Student: The target is an archaeal polymerase nucleotidyl transferase domain-containing protein, possibly just one domain of it.

Target sequence: MKPEDKIYRSYFESKKNSLYFNQIKELSKLSDSSLTNTLNKLLKDNIVTQEKTKSNTFYKLKDKKIFALKFSEIAIQTFNNLNIGVRAPLRNFLRNIPKEIYTIVLFGSTSKKEEQKGSDIDILIISNKKADLTANKKEAEITSKHPLSLFQATIEQFIQNKDDVIIQSRKIGFPIYKEQNFYEVILDEY

Starting minibinder: MTREEFRRKIRGFTPEERKAEVKFYSELLIEILQALRQSDDEEEQKDIWKLYKKVERLKEEVQ

Here is the predicted structure of the unmutated complex.
């Protein structure tokens, strides 16, 4: 894994748009010299920006297009690292998703690989038009020991971020369908 | 979905749909087998093997 990818992952994991040097060091596990050289490269390329306070230097996400691309790649890797008892039903669920679905977010214990027997697979579906995913759910449940729990919200509700399910999905979840659309919303707020 | 609902669904498949379904299950079986090989917990291995057999049976019914 390239040093810059470890830095992108630091923002992905923390879900913060601004991190100071020691936070990035702890999250990335880079040496001081490797981190300094890589941050200087990202600064030169305008991927991050530097904000100095009296006691700290913060590195803020600047190039939203690069971060959306990198976060989407990391979300795909995160999906591929899910436990197979969760991943297999989700691959089946994600077949033939209607085009009007804006994004789908996995959240709850399965998104963190902390599920126990009988835990739900918690899924937030973002769409302005109501979508009936009952068939997708039924097909996924053929291969699942976990019930699928489907929640649905509009794009505006997702942006407003006031519903408890949406708040949780944005804090601990990650997108599993049209990941770029999810990150366009998240990164636009930065 | 019940097994009866599944069988009714696959009866209506075109040849192209049938090939796509077989490919999907074949790829899924490869992932399940890889997860089984990586597991070092005996109870987890039993659960993964049950999943493997279930998906294998679904693939056979589509064929």
């Amino acid at each position: 894994m390239k040093p810059e990818d470890k830095i992108y992952r630091s923002y992905f994991e923390s879900k913060k748009n601004s991190l100071y040097f020691n936070q990035i060091k702890e999250l990335s596990k880079l040496s001081d010299s490797s981190l300094t050289n890589t941050l200087n490269k990202l600064l030169k390329d305008n991927i991050v920006t530097q904000e100095k306070t009296k006691s700290n230097t913060f590195y803020k996400l600047k190039d939203k297009k690069i971060f959306a691309l990198k976060f989407s790649e990391i979300a795909i890797q995160t999906f591929n690292n899910l436990n197979i008892g969760v991943r297999a039903p989700l691959r089946n669920f994600l077949r033939n998703i209607p085009k009007e679905i804006y994004t789908i977010v996995l959240f709850g214990s399965t998104s963190k690989k902390e599920e126990q027997k009988g835990s739900d697979i918690d899924i937030l579906i973002i769409s302005n038009k109501k979508a009936d995913l009952t068939a997708n759910k039924k097909e996924a449940e053929i291969t699942s020991k976990h019930p699928l729990s489907l929640f649905q919200a509009t794009i505006e509700q997702f942006i407003q971020n006031k519903d408890d399910v949406i708040i949780q999905s944005r804090k601990i979840g990650f997108p599993i369908y049209k990941e770029q659309n999810f990150y366009e919303v998240i990164l636009d707020e930065y | 979905m019940t097994r009866e609902e599944f069988r009714r669904k696959i009866r209506g498949f075109t040849p192209e749909e049938r090939k796509a379904e077989v490919k999907f299950y074949s790829e899924l079986l490869i992932e399940i087998l890889q997860a089984l090989r990586q597991s070092d917990d005996e109870e987890e291995q039993k659960d993964i093997w049950k999943l493997y057999k279930k998906v294998e049976r679904l693939k056979e019914e589509v064929q």

How does this design sit?

Tutor: Every structure and outcome here is computed, and none rests on a binding measurement. The binder has three helices. Its second covers the target's Ile84, Ala88, Arg91, Asn92 and Arg95. Its third runs past target Ile84, Ile142, Thr143 and Lys145, while its N-terminal end meets target Lys138, Glu139 and Ile142. This is our template until a variant improves on it.

Student: What does the binder replacement p.Ala20Ile do?

Tutor: The variant is predicted to bind more weakly. Ala20, in helix 2, only grazes target Arg95, and with isoleucine the model finds no reliable placement. A branched, hydrophobic side chain may suit this edge poorly, but so faint a contact explains little.

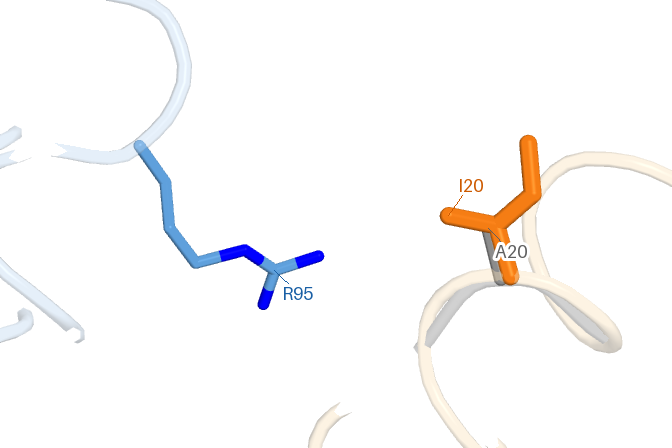
Binder p.Ala20Ile near target Arg95, overlaid on the template's pose, with the old side chain gray, the new one orange and target residues blue. Dashes in these pictures mark polar contacts in a single prediction; the text follows the consensus of the predictions, so the two can differ.

Student: And p.Ala20Arg with p.Asp40Lys and p.Glu44Asp?

Tutor: By the model, this variant is far more likely to bind, and it becomes the template. Arg20 merely brushes target Arg95, as alanine did. Positions 40, in a loop, and 44, in helix 3, make no lasting target contact before or after. The contacts don't explain the gain, and no single replacement can take the credit.

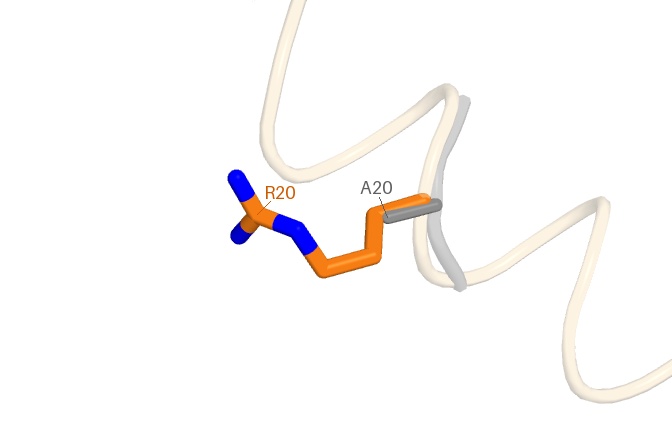
Binder p.Ala20Arg, with no target residue near enough to draw.

Student: How about p.Met1Val, p.Asp47Trp and p.Ile48Phe?

Tutor: Predicted binding is much weaker, with no dependable pose. In the template, Met1 lies against target Lys138, Glu139 and Ile142. In helix 3, Asp47 forms a salt bridge with target Lys145, and Ile48 rests on target Ile84. Shorter reach, lost charge or aromatic bulk could each be responsible.

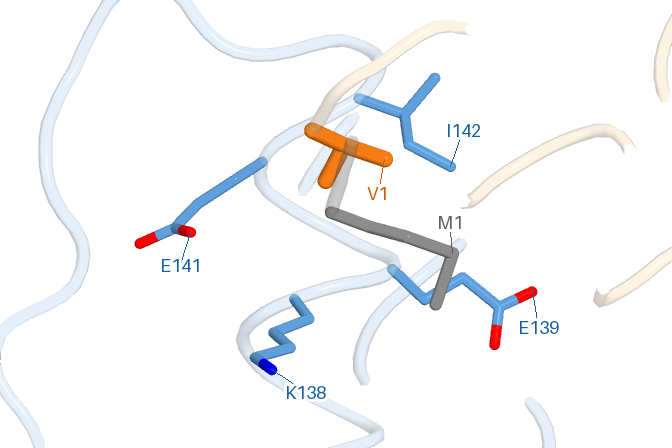
Binder p.Met1Val with target Lys138, Glu139, Glu141 and Ile142.

Student: What comes of p.Ile10Leu?

Tutor: Predicted binding is essentially unchanged, so the template keeps Ile10. Neither isomer holds a target contact from this spot in helix 1. Binder Leu51 picks up packing against target Ile84, without evident benefit.

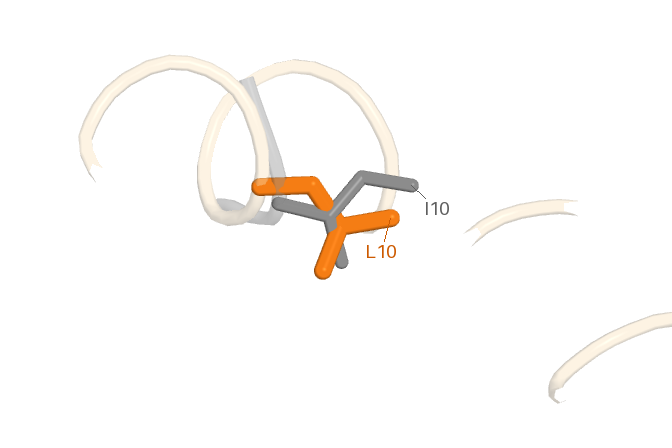
Binder p.Ile10Leu, with no target residue within drawing range.

Student: What about p.Phe24Met, p.Glu31Ala and p.Lys54Trp?

Tutor: The model makes this variant far less likely to bind and cannot place it with confidence. In helix 2, Phe24 had rested on target Arg91, Asn92 and Arg95, and Glu31 had paired with target Arg87 and Arg91. Lys54, in helix 3, had packed against target Ile142 and hydrogen-bonded to its backbone. A ring and charges of both signs go at once, so the cause is unresolved.

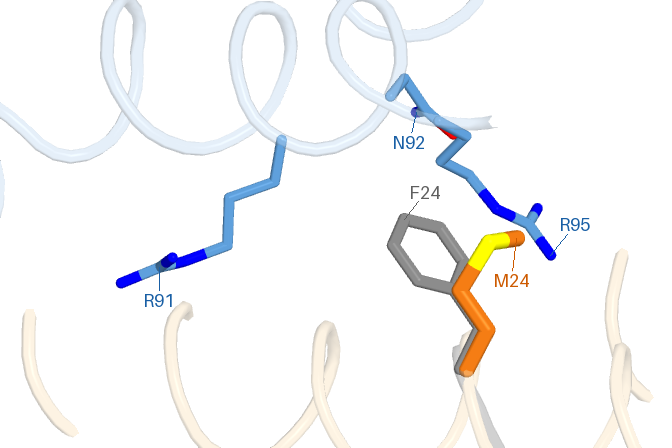
Binder p.Phe24Met with target Arg91, Asn92 and Arg95, overlaid on the template's pose.

Student: And p.Glu21Asp?

Tutor: It is predicted to bind much more weakly. Glu21, in helix 2, forms a salt bridge with target Arg95, whereas the aspartate variant has no trustworthy pose. The charge is retained, so perhaps a carboxylate held closer to the backbone is unwelcome here. That doesn't show that the bridge itself is essential.

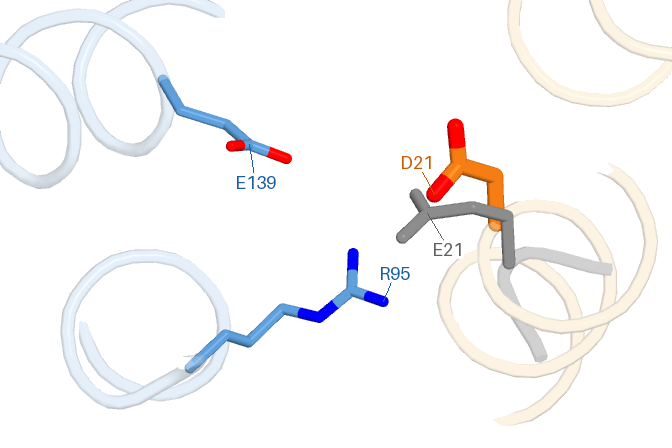
Binder p.Glu21Asp with target Arg95 and Glu139, overlaid on the template's pose.

Student: How does p.Leu28Tyr fare?

Tutor: Binding becomes far less likely, by the model. Leu28, in helix 2, sits on target Ala88. Tyrosine keeps that contact and reaches target Thr143 with a hydrogen bond, but binder Phe24 loses its packing on target Arg91. The larger ring probably disturbs a close fit, at a cost the new bond cannot repay.

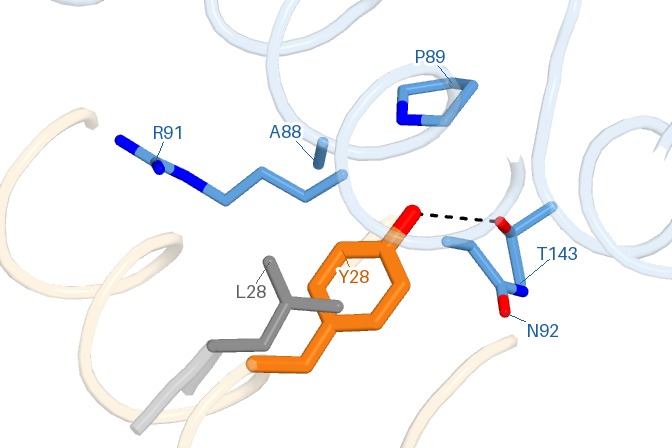
Binder p.Leu28Tyr among target Ala88, Pro89, Arg91, Asn92 and Thr143.

Student: What happens with p.Met1Ile, p.Glu31Gln and p.Val55Ala?

Tutor: The prediction is much weaker binding, and the pose is uncertain. Glutamine resembles Glu31 in size but lacks the charge for its salt bridges to target Arg87 and Arg91. That is a plausible cause, though Met1, on target Lys138, Glu139 and Ile142, also changes, as does Val55, which skims target Thr143 from helix 3.

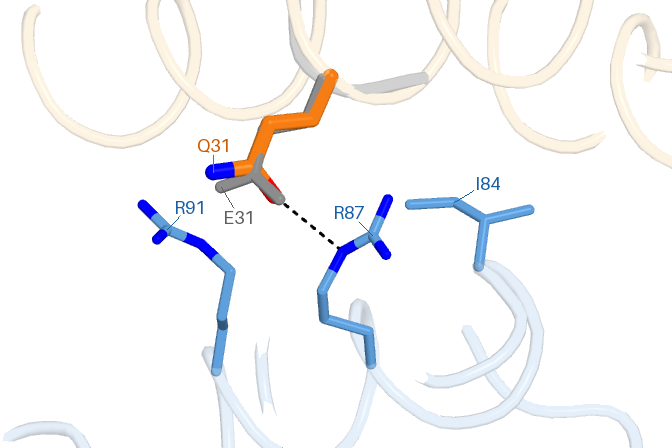
Binder p.Glu31Gln with target Ile84, Arg87 and Arg91.

Student: And p.Arg20Phe, p.Phe24Tyr and p.Ala35Gly together?

Tutor: That combination is far less likely to bind, by the model, and yields no convincing pose. Position 20 loses its charge beside target Arg95, and the ring over target Arg91, Asn92 and Arg95 gains a hydroxyl. Glycine removes the methyl that Ala35 sets against target Ile84 and may loosen helix 2. These effects can't be separated.

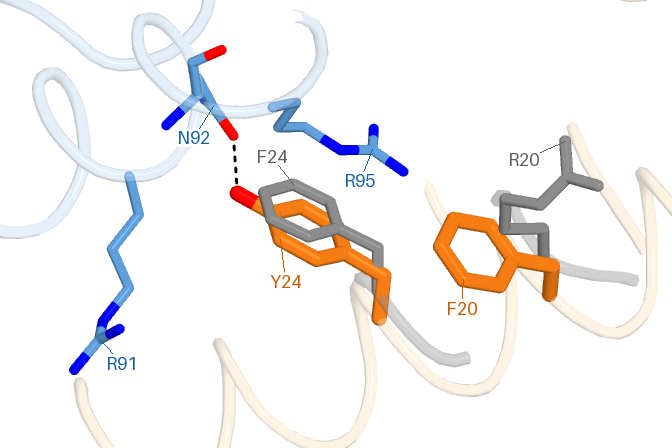
Binder p.Phe24Tyr and p.Arg20Phe with target Arg91, Asn92 and Arg95.

Student: What does p.Arg3Phe do?

Tutor: This variant is predicted to bind more tightly and becomes the template. Arg3, in helix 1, had no stable target contact. Phenylalanine touches target Ile142 only lightly, but binder Phe6 now packs there too, and binder Leu51 meets target Ile84. The ring may help helix 1 settle around the hydrophobic Ile142.

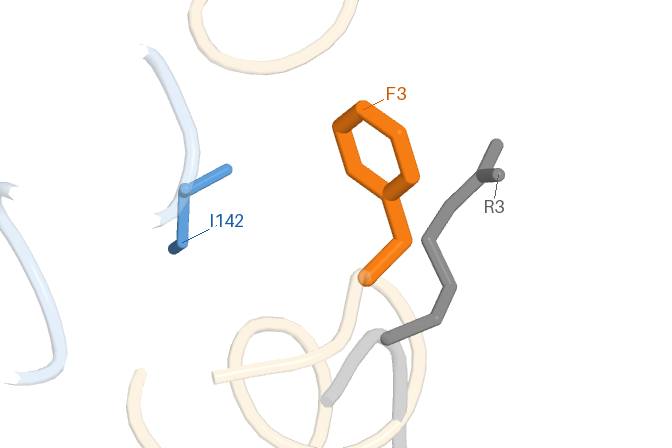
Binder p.Arg3Phe beside target Ile142.

Student: How about p.Glu21Thr?

Tutor: The likelihood of binding stays about level in the model, so Glu21 remains. Threonine trades the salt bridge to target Arg95 for a hydrogen bond and removes a negative charge close to target Glu139. Binder Phe6 and Tyr25 gain contacts with Glu139, and binder Glu31 packs against target Arg87. Losses and gains may cancel. The bridge appears dispensable, so its loss alone is unlikely to explain the aspartate result.

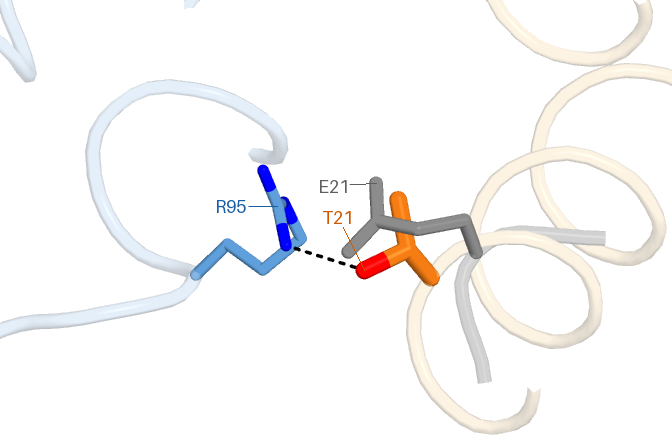
Binder p.Glu21Thr beside target Arg95.

Student: What about p.Phe3Arg, p.Arg20Ala and p.Asp44Glu?

Tutor: Weaker binding is predicted. These restore starting residues, leaving only Lys40 changed. Contacts at 20 and 44 stay as they were, but position 3 leaves target Ile142, and the packing of binder Phe6 on Ile142 and binder Leu51 on target Ile84 disappears. That mirrors the arrival of Phe3, though the other reversions may contribute.

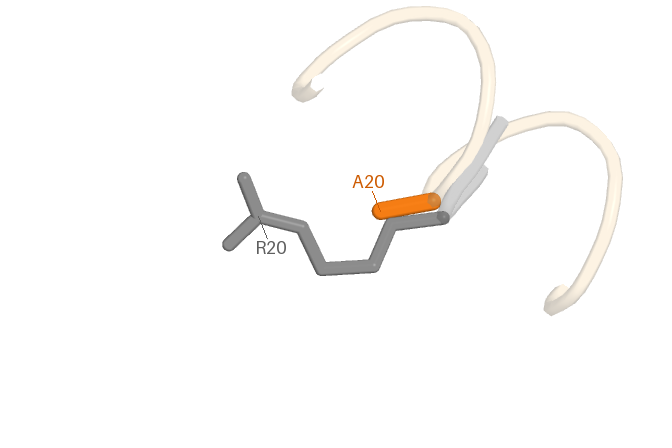
Binder p.Arg20Ala, with no target residue close enough to show.

Student: And p.Met1Phe, p.Tyr25Asp and p.Leu28Val?

Tutor: By the model, binding is much less likely, and no placement is reliable. In this template, Met1 contacts target Lys138 and Ile142, and Leu28 contacts target Ala88 and Arg91. Tyr25, in helix 2, lightly touches target Asn92, Arg95 and Glu139. Aspartate might repel Glu139, valine might leave a gap, or phenylalanine might fit poorly at the terminus.

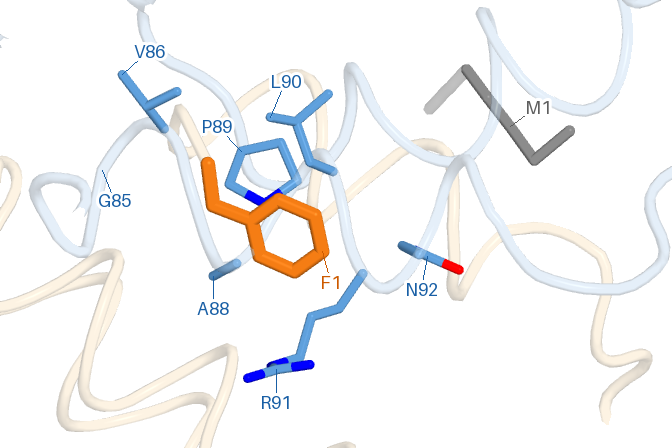
Binder p.Met1Phe, overlaid on the template's pose, with target residues including Gly85, Ala88, Arg91 and Asn92.

Student: What is the effect of p.Phe6Leu?

Tutor: The variant is predicted to bind more weakly. From helix 1, Phe6 packs against target Ile142, which leucine scarcely reaches. Binder Leu28 also loses its contact with target Arg91. Hydrophobicity alone seems insufficient without the ring's reach.

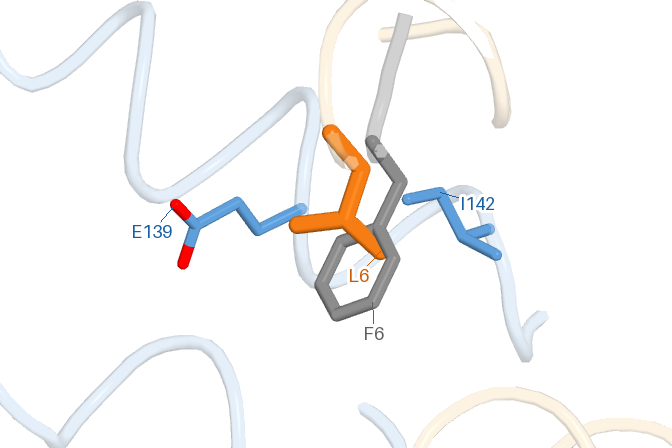
Binder p.Phe6Leu with target Glu139 and Ile142.

Student: And p.Phe24Leu?

Tutor: Predicted binding weakens sharply, and the model settles on no clear pose. This time the position is changed alone. Phenylalanine's flat face probably suits the surface formed by target Arg91, Asn92 and Arg95 better than a smaller, branched side chain does.

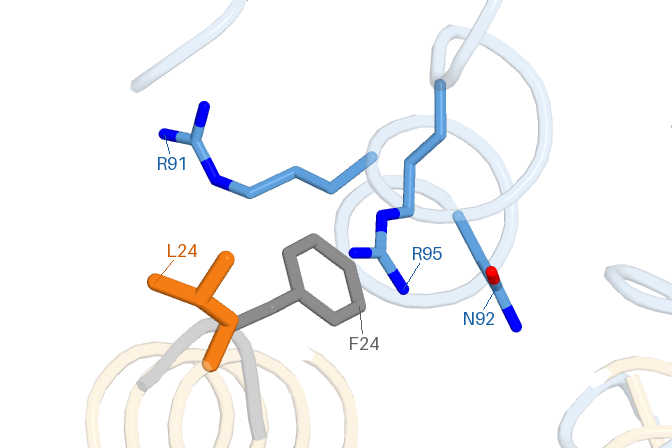
Binder p.Phe24Leu with target Arg91, Asn92 and Arg95, overlaid on the template's pose.

Student: What about p.Phe13Tyr, p.Glu21Thr and p.Glu56Asp?

Tutor: Together they make binding more likely, by the model, and all are carried forward. Phe13, in the loop after helix 1, had no persistent target contact, while tyrosine hydrogen-bonds to target Arg95. Thr21 gives up the salt bridge and the repulsion from target Glu139, and just grazes Arg95. Position 56, in helix 3, stays off the interface. Binder Phe6 gains packing on Glu139 and Tyr25 a hydrogen bond to target Asn92, although binder Lys9 comes near the like-charged Arg95. Since threonine alone changed little, Tyr13 is a plausible contributor, but it is never tested separately.

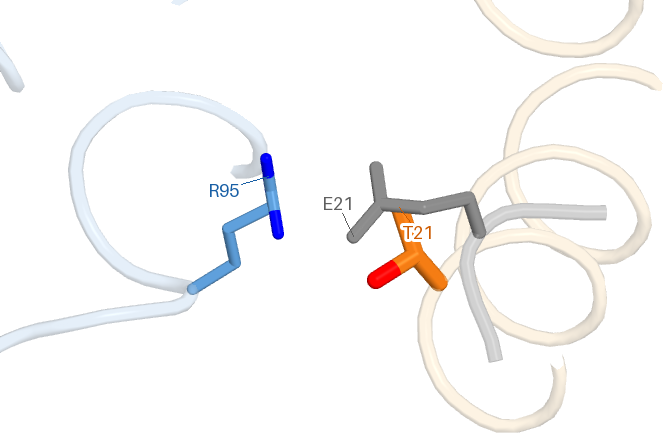
Binder p.Glu21Thr and target Arg95.

Student: Which design comes out best overall?

Tutor: That latest variant, which has a confidently modelled interface and is predicted to bind far more tightly than the start. It carries p.Arg3Phe, p.Phe13Tyr, p.Ala20Arg, p.Glu21Thr, p.Asp40Lys, p.Glu44Asp and p.Glu56Asp.

Its sequence: MTFEEFRRKIRGYTPEERKRTVKFYSELLIEILQALRQSKDEEDQKDIWKLYKKVDRLKEEVQ

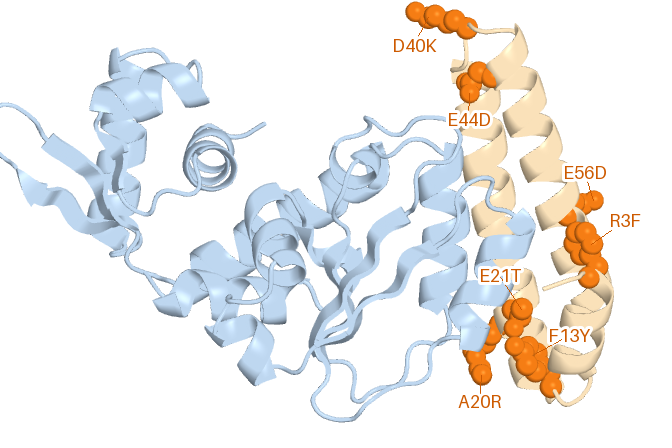
The final complex, with the target pale blue, the binder pale orange and side chains that differ from the start as orange spheres.

Student: So what does this target want from a binder?

Tutor: The predictions favor phenylalanine at binder position 24, over target Arg91, Asn92 and Arg95, and leucine at 28, against target Ala88. They also favor phenylalanines at 3 and 6 around target Ile142, which binder Met1 and Leu58 help cover. Binder Ile32, Ala35, Ile48 and Leu51 supply nonpolar packing on target Ile84.

Around that core, the best design pairs binder Glu31 with target Arg87 and Arg91, Asp47 with target Lys145, and Lys9 with target Glu139, and adds hydrogen bonds from binder Tyr13 and Tyr25. None of these is tested alone, nor are Arg20, Lys40 and Asp44, whose joint predicted benefit is unexplained. Position 21 accepts glutamate or threonine.

The predictions argue against leucine at 6 or 24, isoleucine at 20, aspartate at 21 and tyrosine at 28. They favor preserving the close fit of helix 2 while adding contacts at its margins.